Changing a minibinder against YbeD

A lone tryptophan lies on a strand of YbeD, a proposed lipoate regulatory protein from a Candidatus Manganitrophaceae bacterium. The target here may be a single domain of that protein, and the binder has 79 residues.

Target sequence: MNLDDTDQRVLFTYPCEWTYKVIGYQESAIRQAISELVTEKSFEVSFSNKSSTKKYVSLSLDLVLENEEEREAIYMALKQHPAIKMVL

Starting binder: QETLKKIIEEIFKSSIGEDDYKILKKLAKQFRKLSPSDAIEVALRNVNFDGVKKWSEEDRKDIMQLILFEFKEYIEEEE

Predicted structure:
Amino acid sequence: MNLDDTDQRVLFTYPCEWTYKVIGYQESAIRQAISELVTEKSFEVSFSNKSSTKKYVSLSLDLVLENEEEREAIYMALKQHPAIKMVL
Amino acid sequence: QETLKKIIEEIFKSSIGEDDYKILKKLAKQFRKLSPSDAIEVALRNVNFDGVKKWSEEDRKDIMQLILFEFKEYIEEEE
Repeated sequence: MNLDDTDQRVLFTYPCEWTYKVIGYQESAIRQAISELVTEKSFEVSFSNKSSTKKYVSLSLDLVLENEEEREAIYMALKQHPAIKMVL
Repeated sequence: QETLKKIIEEIFKSSIGEDDYKILKKLAKQFRKLSPSDAIEVALRNVNFDGVKKWSEEDRKDIMQLILFEFKEYIEEEE
């Protein structure tokens, strides 16, 4: 399996546009969580999809990331928030 | 590193099934210009090890179907 993932193109050129898909139970709670966690830069949040049972929704969080450290920090903050079930 | 990555992959495959995993890997590779390894890493980072164990099978399938929809949304053609 690690031969399939020969790790050639891991790095991105920053700053770069990035989209997180943020999955949770309630759209409003997810939007509030994002506003609490992403405080020092512009972002856009839009509805993306609803799960087959309609129990879960995904939102797109679009923003410009300045570096890899910022990407990881935002990812971890989103992932840990109670309103957020999964981050892509 | 390699051992931990392989363990995470096995947990993810057991949660959603190998066929769906292959589709997710393919779509993530196409969408984000990521290597197969990074695409799997991105997908697996979203698995809360303790949380995934607590999810019902229905919830796991429901969430994975949503993930697959998100990746297919960026690809017009079937795969």

All structures and binding changes below are computed predictions, not measurements. Each variant is made from the baseline, the best design so far, and compared with it. Changes are always in the binder, and the residues they touch are the target's.

1. Problem: The starting binder has no reliably modelled placement on the target, so its contacts are unknown. What does D to L at position 59, in helix 5, do? Solution: Predicted affinity decreases. The variant is not reliably placed either, so contacts offer no explanation.

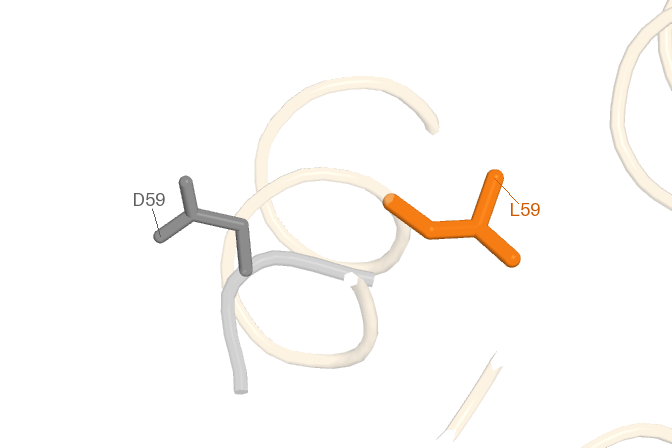
D to L at position 59, superposed, with the old side chain gray, the new one orange and no target residue (blue in these views) near enough to draw. Only one of the repeated predictions is pictured each time, with dashes for its possible hydrogen bonds; the text goes by what most predictions agree on, which may be fewer bonds.

2. Problem: Three residues of unknown contacts change together: R to W at position 45 in helix 3, and D to I at position 59 and D to N at position 62 in helix 5. What follows? Solution: The combination is expected to hurt. Placement remains uncertain, and no single change can be blamed.

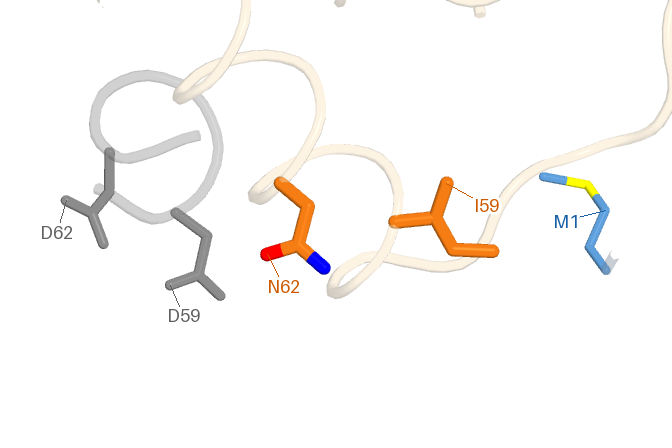
D to N at position 62 and D to I at position 59, superposed, with target M1.

3. Problem: What about S to L at position 37, a loop residue with no known partner? Solution: Predicted affinity stays about level, still without a dependable pose. The starting design remains the baseline.

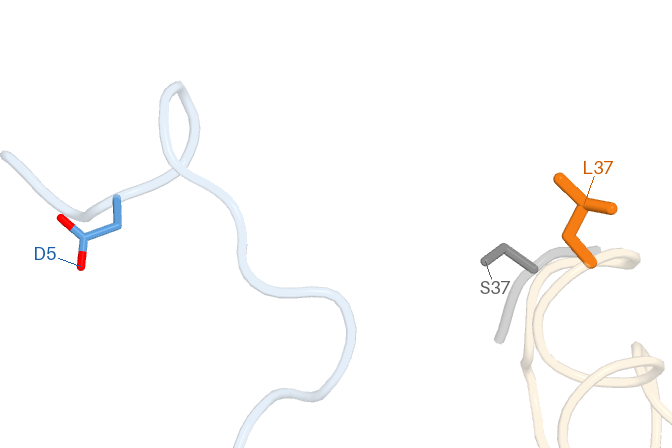
S to L at position 37, with target D5.

4. Problem: D to P at position 38 in helix 3 comes with Q to E at position 65 in helix 5. Neither old residue has known contacts. How does the pair fare? Solution: Predicted affinity increases, and this becomes the baseline. A credible pose appears, with P38 against target F12 and E65 hydrogen-bonded to the side chain and backbone of target S52. Proline's nonpolar ring plausibly suits an aromatic partner, but either change could be responsible.

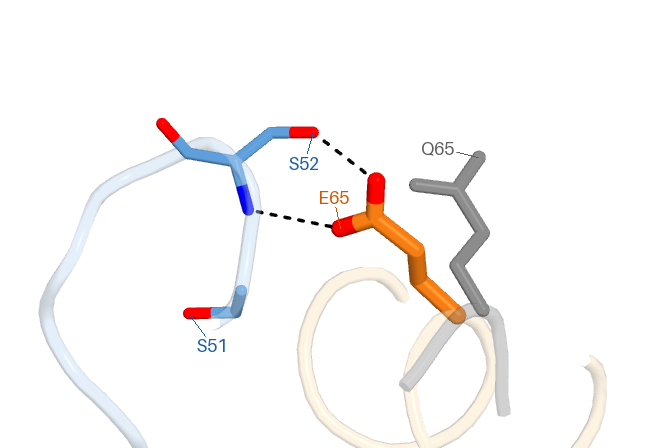
Q to E at position 65, with target S51 and S52.

5. Problem: Binder loop residue V47 rests on target M86. Binder D59 forms a salt bridge with K55 and a hydrogen bond with Y56, while binder D62 hydrogen-bonds to S51 and T53. What comes of V to P at position 47, D to S at position 59 and D to A at position 62? Solution: Predicted affinity decreases and the pose becomes uncertain. Losing the carboxylates that hold this polar target loop may matter, though the proline could also contribute.

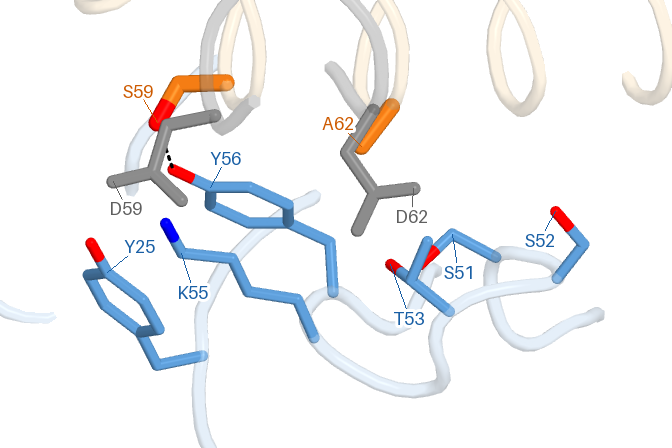
D to A at position 62 and D to S at position 59, with target S51, S52, T53, K55 and Y56.

6. Problem: Binder W55, in a loop, lies against target K85 and M86. What does W to Y at position 55 do? Solution: Little difference in binding is predicted, so the baseline keeps W55. Tyrosine trades the packing for a hydrogen bond to the K85 backbone, apparently an even exchange.

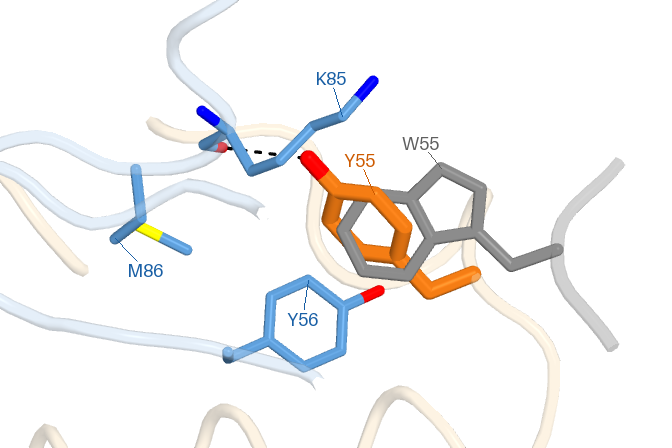
W to Y at position 55, with target K85 and M86.

7. Problem: Binder D59 and D62 engage the target loop from S51 to Y56. Binder E70, also in helix 5, pairs with K21, hydrogen-bonds to S48 and S58, and touches L88. What happens with D to V at position 59, D to H at position 62 and E to V at position 70? Solution: Predicted affinity decreases sharply, and no reliable pose remains. Stripping these acids from a surface of lysines and hydroxyls is the likely cause, though their shares are unknown.

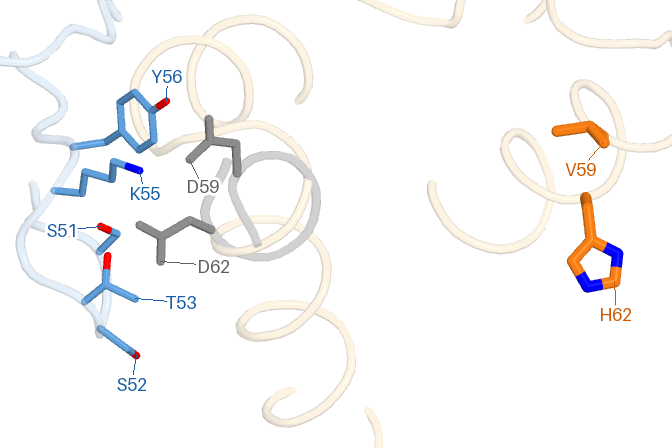
D to H at position 62 and D to V at position 59, overlaid on the earlier pose, with target S51, T53, K55 and Y56.

8. Problem: What if the only change is E to L at position 70, the partner of target K21, S48 and S58? Solution: This too is expected to hurt, leaving the placement in doubt. Leucine can form neither the salt bridge nor the hydrogen bonds, which suggests that this spot needs glutamate's polar tip.

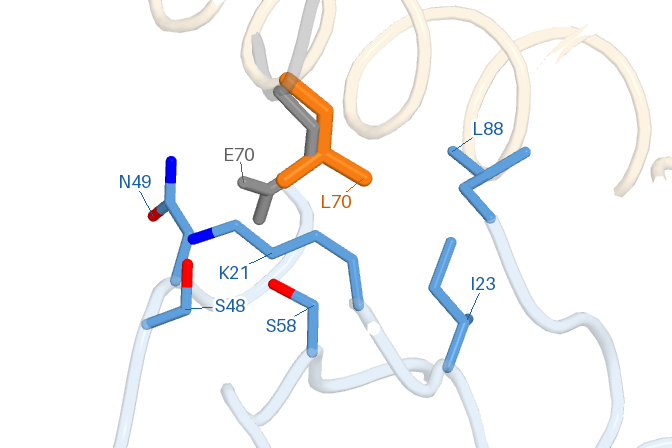
E to L at position 70, with target K21, S48, S58 and L88.

9. Problem: Binder E58, in helix 5, only grazes target T53. How does E to T at position 58 compare? Solution: Predicted affinity is essentially unchanged, and the baseline stands. Threonine makes no lasting contact, so the glutamate probably contributes little directly.

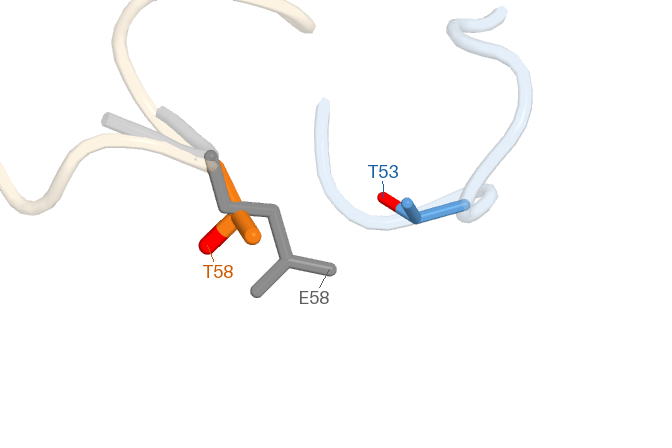
E to T at position 58, with target T53.

10. Problem: Binder R45 sits near the like charge of target R71, and binder I63 nestles against Y56 and M86. What results from R to H at position 45 with I to K at position 63? Solution: The pair is expected to hurt, and the pose is no longer dependable. A charge in that nonpolar contact may outweigh any relief of repulsion, but the changes are not tested separately.

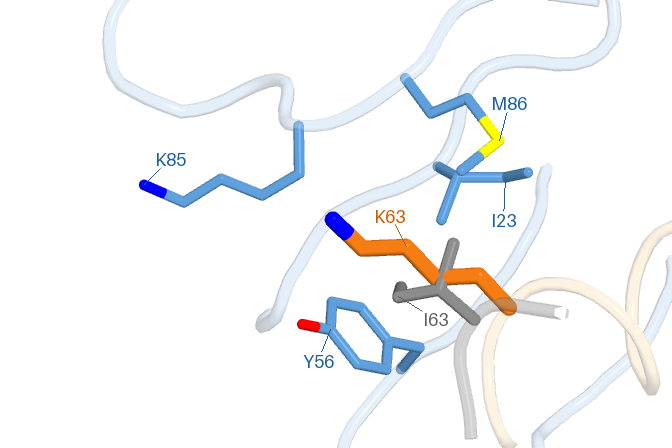
I to K at position 63, with target I23, Y56, K85 and M86.

11. Problem: Binder L66, in helix 5, fits among target I23, N49, K50, S51, Y56 and V57. What does L to S at position 66 do? Solution: Predicted affinity decreases, with no trustworthy placement. Small, polar serine probably leaves this hollow unfilled.

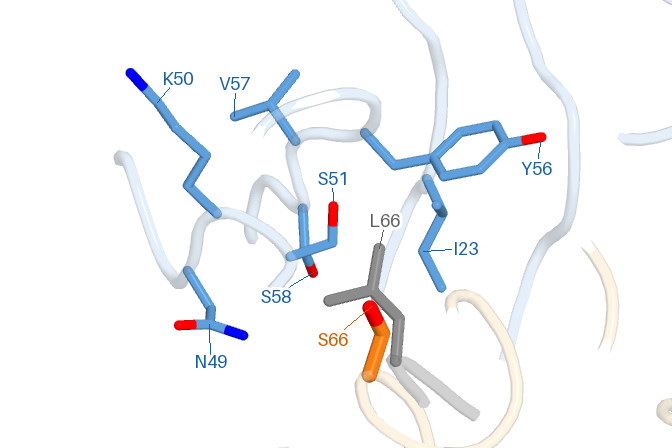
L to S at position 66, with target I23, N49, K50, S51, Y56 and V57.

12. Problem: Binder E58 still just brushes target T53. What about E to M at position 58? Solution: Methionine is expected to hurt, and the pose turns uncertain. Since threonine is tolerated, lost charge alone is an unlikely reason, and the contacts supply no other.

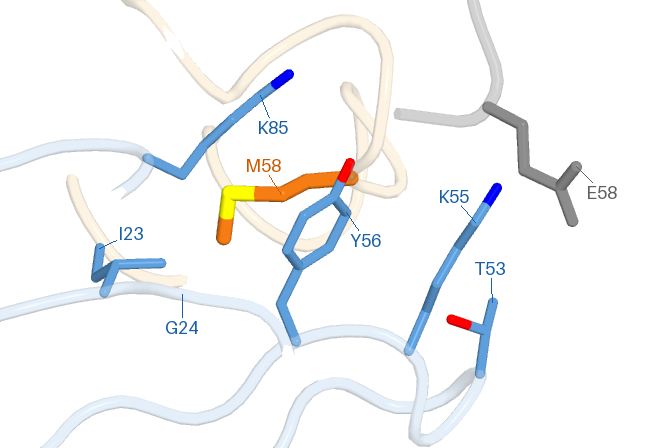
E to M at position 58, overlaid on the earlier pose, with target T53, K55 and Y56.

13. Problem: Binder A39, in helix 3, has no stable partner. What follows from A to K at position 39? Solution: The change is expected to help and joins the baseline. Lysine lies against target W18 and hydrogen-bonds to the T19 backbone, probably because its long chain reaches what alanine cannot. Elsewhere, binder I63 shifts from M86 to K85, and binder Y74 gains packing on K21.

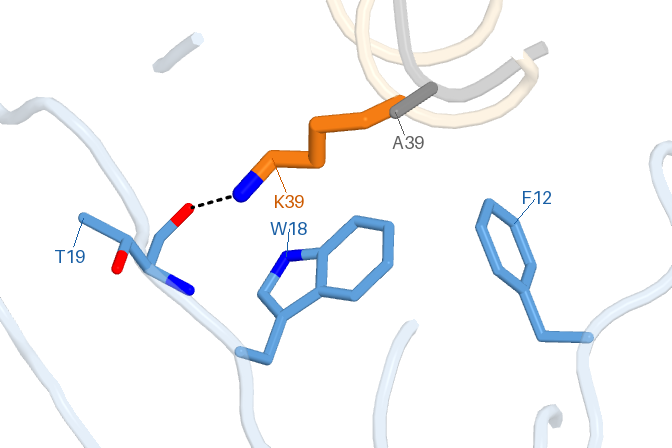
A to K at position 39, superposed, with target F12, W18 and T19.

14. Problem: Binder A28, in helix 2, makes no persistent contact. What does A to S at position 28 do? Solution: Predicted affinity hardly moves, and alanine stays. Serine finds no partner either.

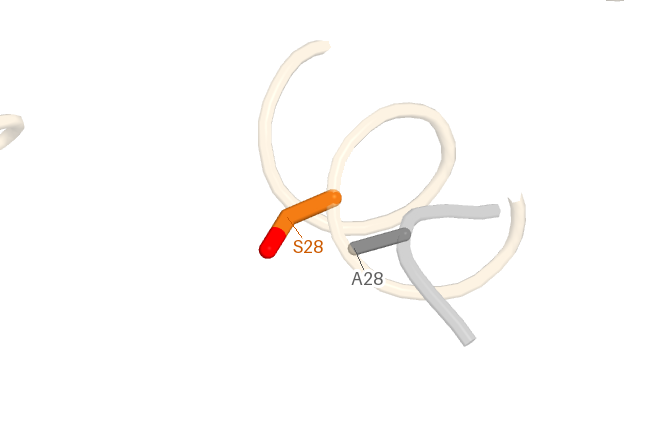
A to S at position 28, superposed, with no target residue near enough to draw.

15. Problem: Binder I67, in helix 5, presses on target M86 and L88. How does I to S at position 67 fare? Solution: Predicted affinity increases, giving a new baseline. Serine only skims I23, M86 and L88. Binder L66 gains contact with S58, L44 reaches L3, and Y74 hydrogen-bonds to the K21 backbone. Meanwhile binder E65 loses packing on S52, as do E70 and F71 on L88. A smaller side chain may let the helix settle differently, though these mixed shifts do not clearly explain the gain.

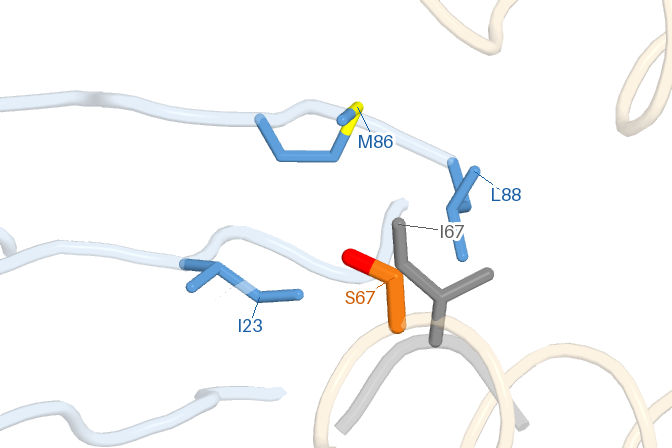
I to S at position 67, with target I23, M86 and L88.

16. Problem: Binder W55 now touches only target K85. What does W to Y at position 55 do in this setting? Solution: This time it is expected to help, and it is kept. Tyrosine also rests on K85, while binder L44 leaves L3 and binder D59 loses its hydrogen bond to Y56. The contacts do not account for the gain, but comparison with variant 6 suggests that the surrounding design matters.

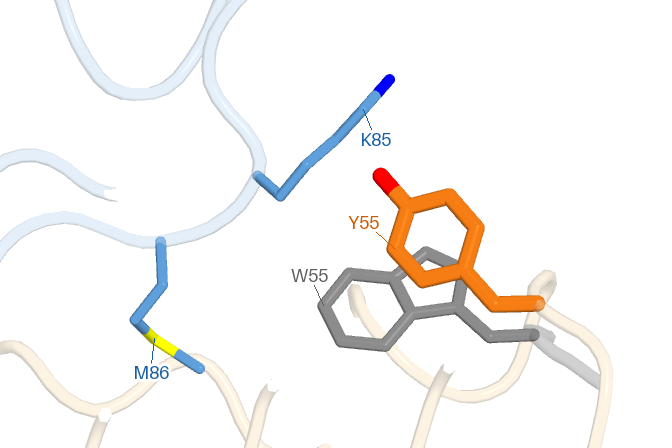
W to Y at position 55, with target K85 and M86.

17. Problem: Binder K39 contacts target W18 and the T19 backbone. What comes of K to E at position 39? Solution: Predicted affinity decreases steeply, and the binder cannot be placed reliably. Glutamate cannot donate lysine's hydrogen bond. Because alanine also lacks that bond yet allows a pose, the negative charge itself is probably unwelcome.

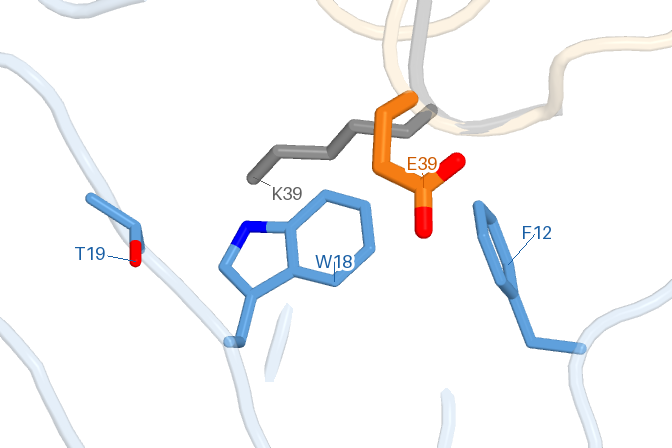
K to E at position 39, with target F12, W18 and T19.

18. Problem: Binder loop residue N48 lightly touches target K79 and M86. In helix 5, binder F69 rests on N49, and binder Y74 packs against K21 and L88 while hydrogen-bonding to their backbones and that of T19. What happens with N to D at position 48, F to L at position 69 and Y to I at position 74? Solution: Predicted affinity increases, and all three enter the baseline. D48 lies against K79, L69 keeps N49, and I74 retains only the L88 packing. Binder R32 gains contact with D4, and binder D62 and E73 add hydrogen bonds to S52 and N49, respectively. An acid near K79 may be favorable, but no change can be credited alone.

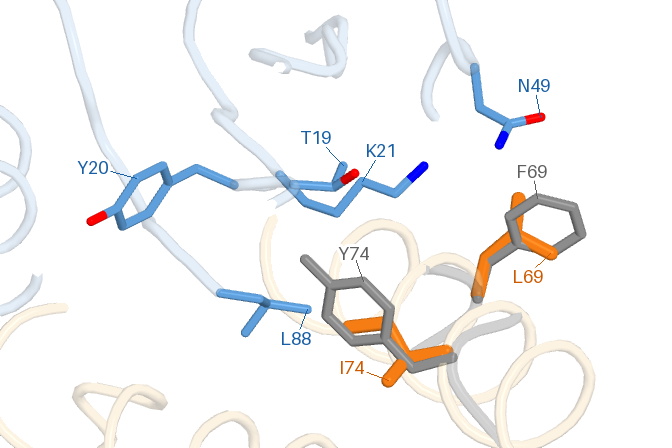
Y to I at position 74 and F to L at position 69, with target T19, K21, N49 and L88.

19. Problem: Binder K29, in helix 2, has no regular target contact. What does K to D at position 29 do? Solution: Predicted affinity is about the same, so the baseline holds. Aspartate also finds no partner, and binder R32 loses its packing on D4 at no apparent cost.

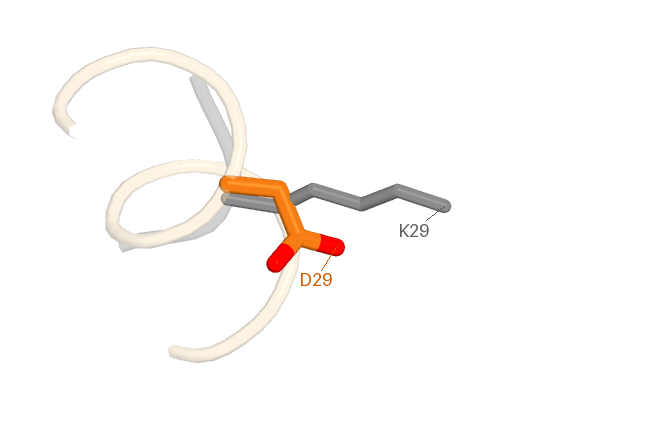
K to D at position 29, with no target residue near enough to draw.

The best design is variant 18, which carries the changes from variants 4, 13, 15, 16 and 18. Its modelled interface is confident, and its predicted affinity is far above that of the start.

Final binder: QETLKKIIEEIFKSSIGEDDYKILKKLAKQFRKLSPSPKIEVALRNVDFDGVKKYSEEDRKDIMELSLLEFKEIIEEEE

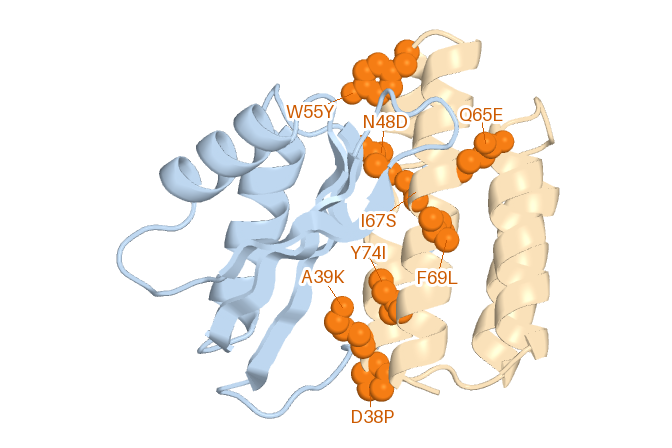
The final complex, with the target pale blue, the binder pale orange and side chains that differ from the start as orange spheres.

Against this target, the predictions favor a binder whose helix 5 combines acids with nonpolar packing. The clearest needs are a leucine-like side chain at position 66, in the hollow by target I23 and Y56, and glutamate at 70, facing target K21 and nearby serines. Aspartates at 59 and 62 suit the target's S51 to Y56 loop, and isoleucine at 63 suits target Y56 and K85, although 62 and 63 change only in combinations. Small serine is preferred to isoleucine at 67, and tyrosine at 55 is favored in the later setting.

On helix 3, the predictions favor lysine at 39 against target W18 and T19, beside nonpolar P38 and V42 on target V10 and F12. Binder K25 and R45 pair with target D5 and D4 in the final model, though neither is tested alone. They argue against an acid at binder position 39, serine at 66, methionine at 58, and nonpolar replacements for the acids at 59 and 70.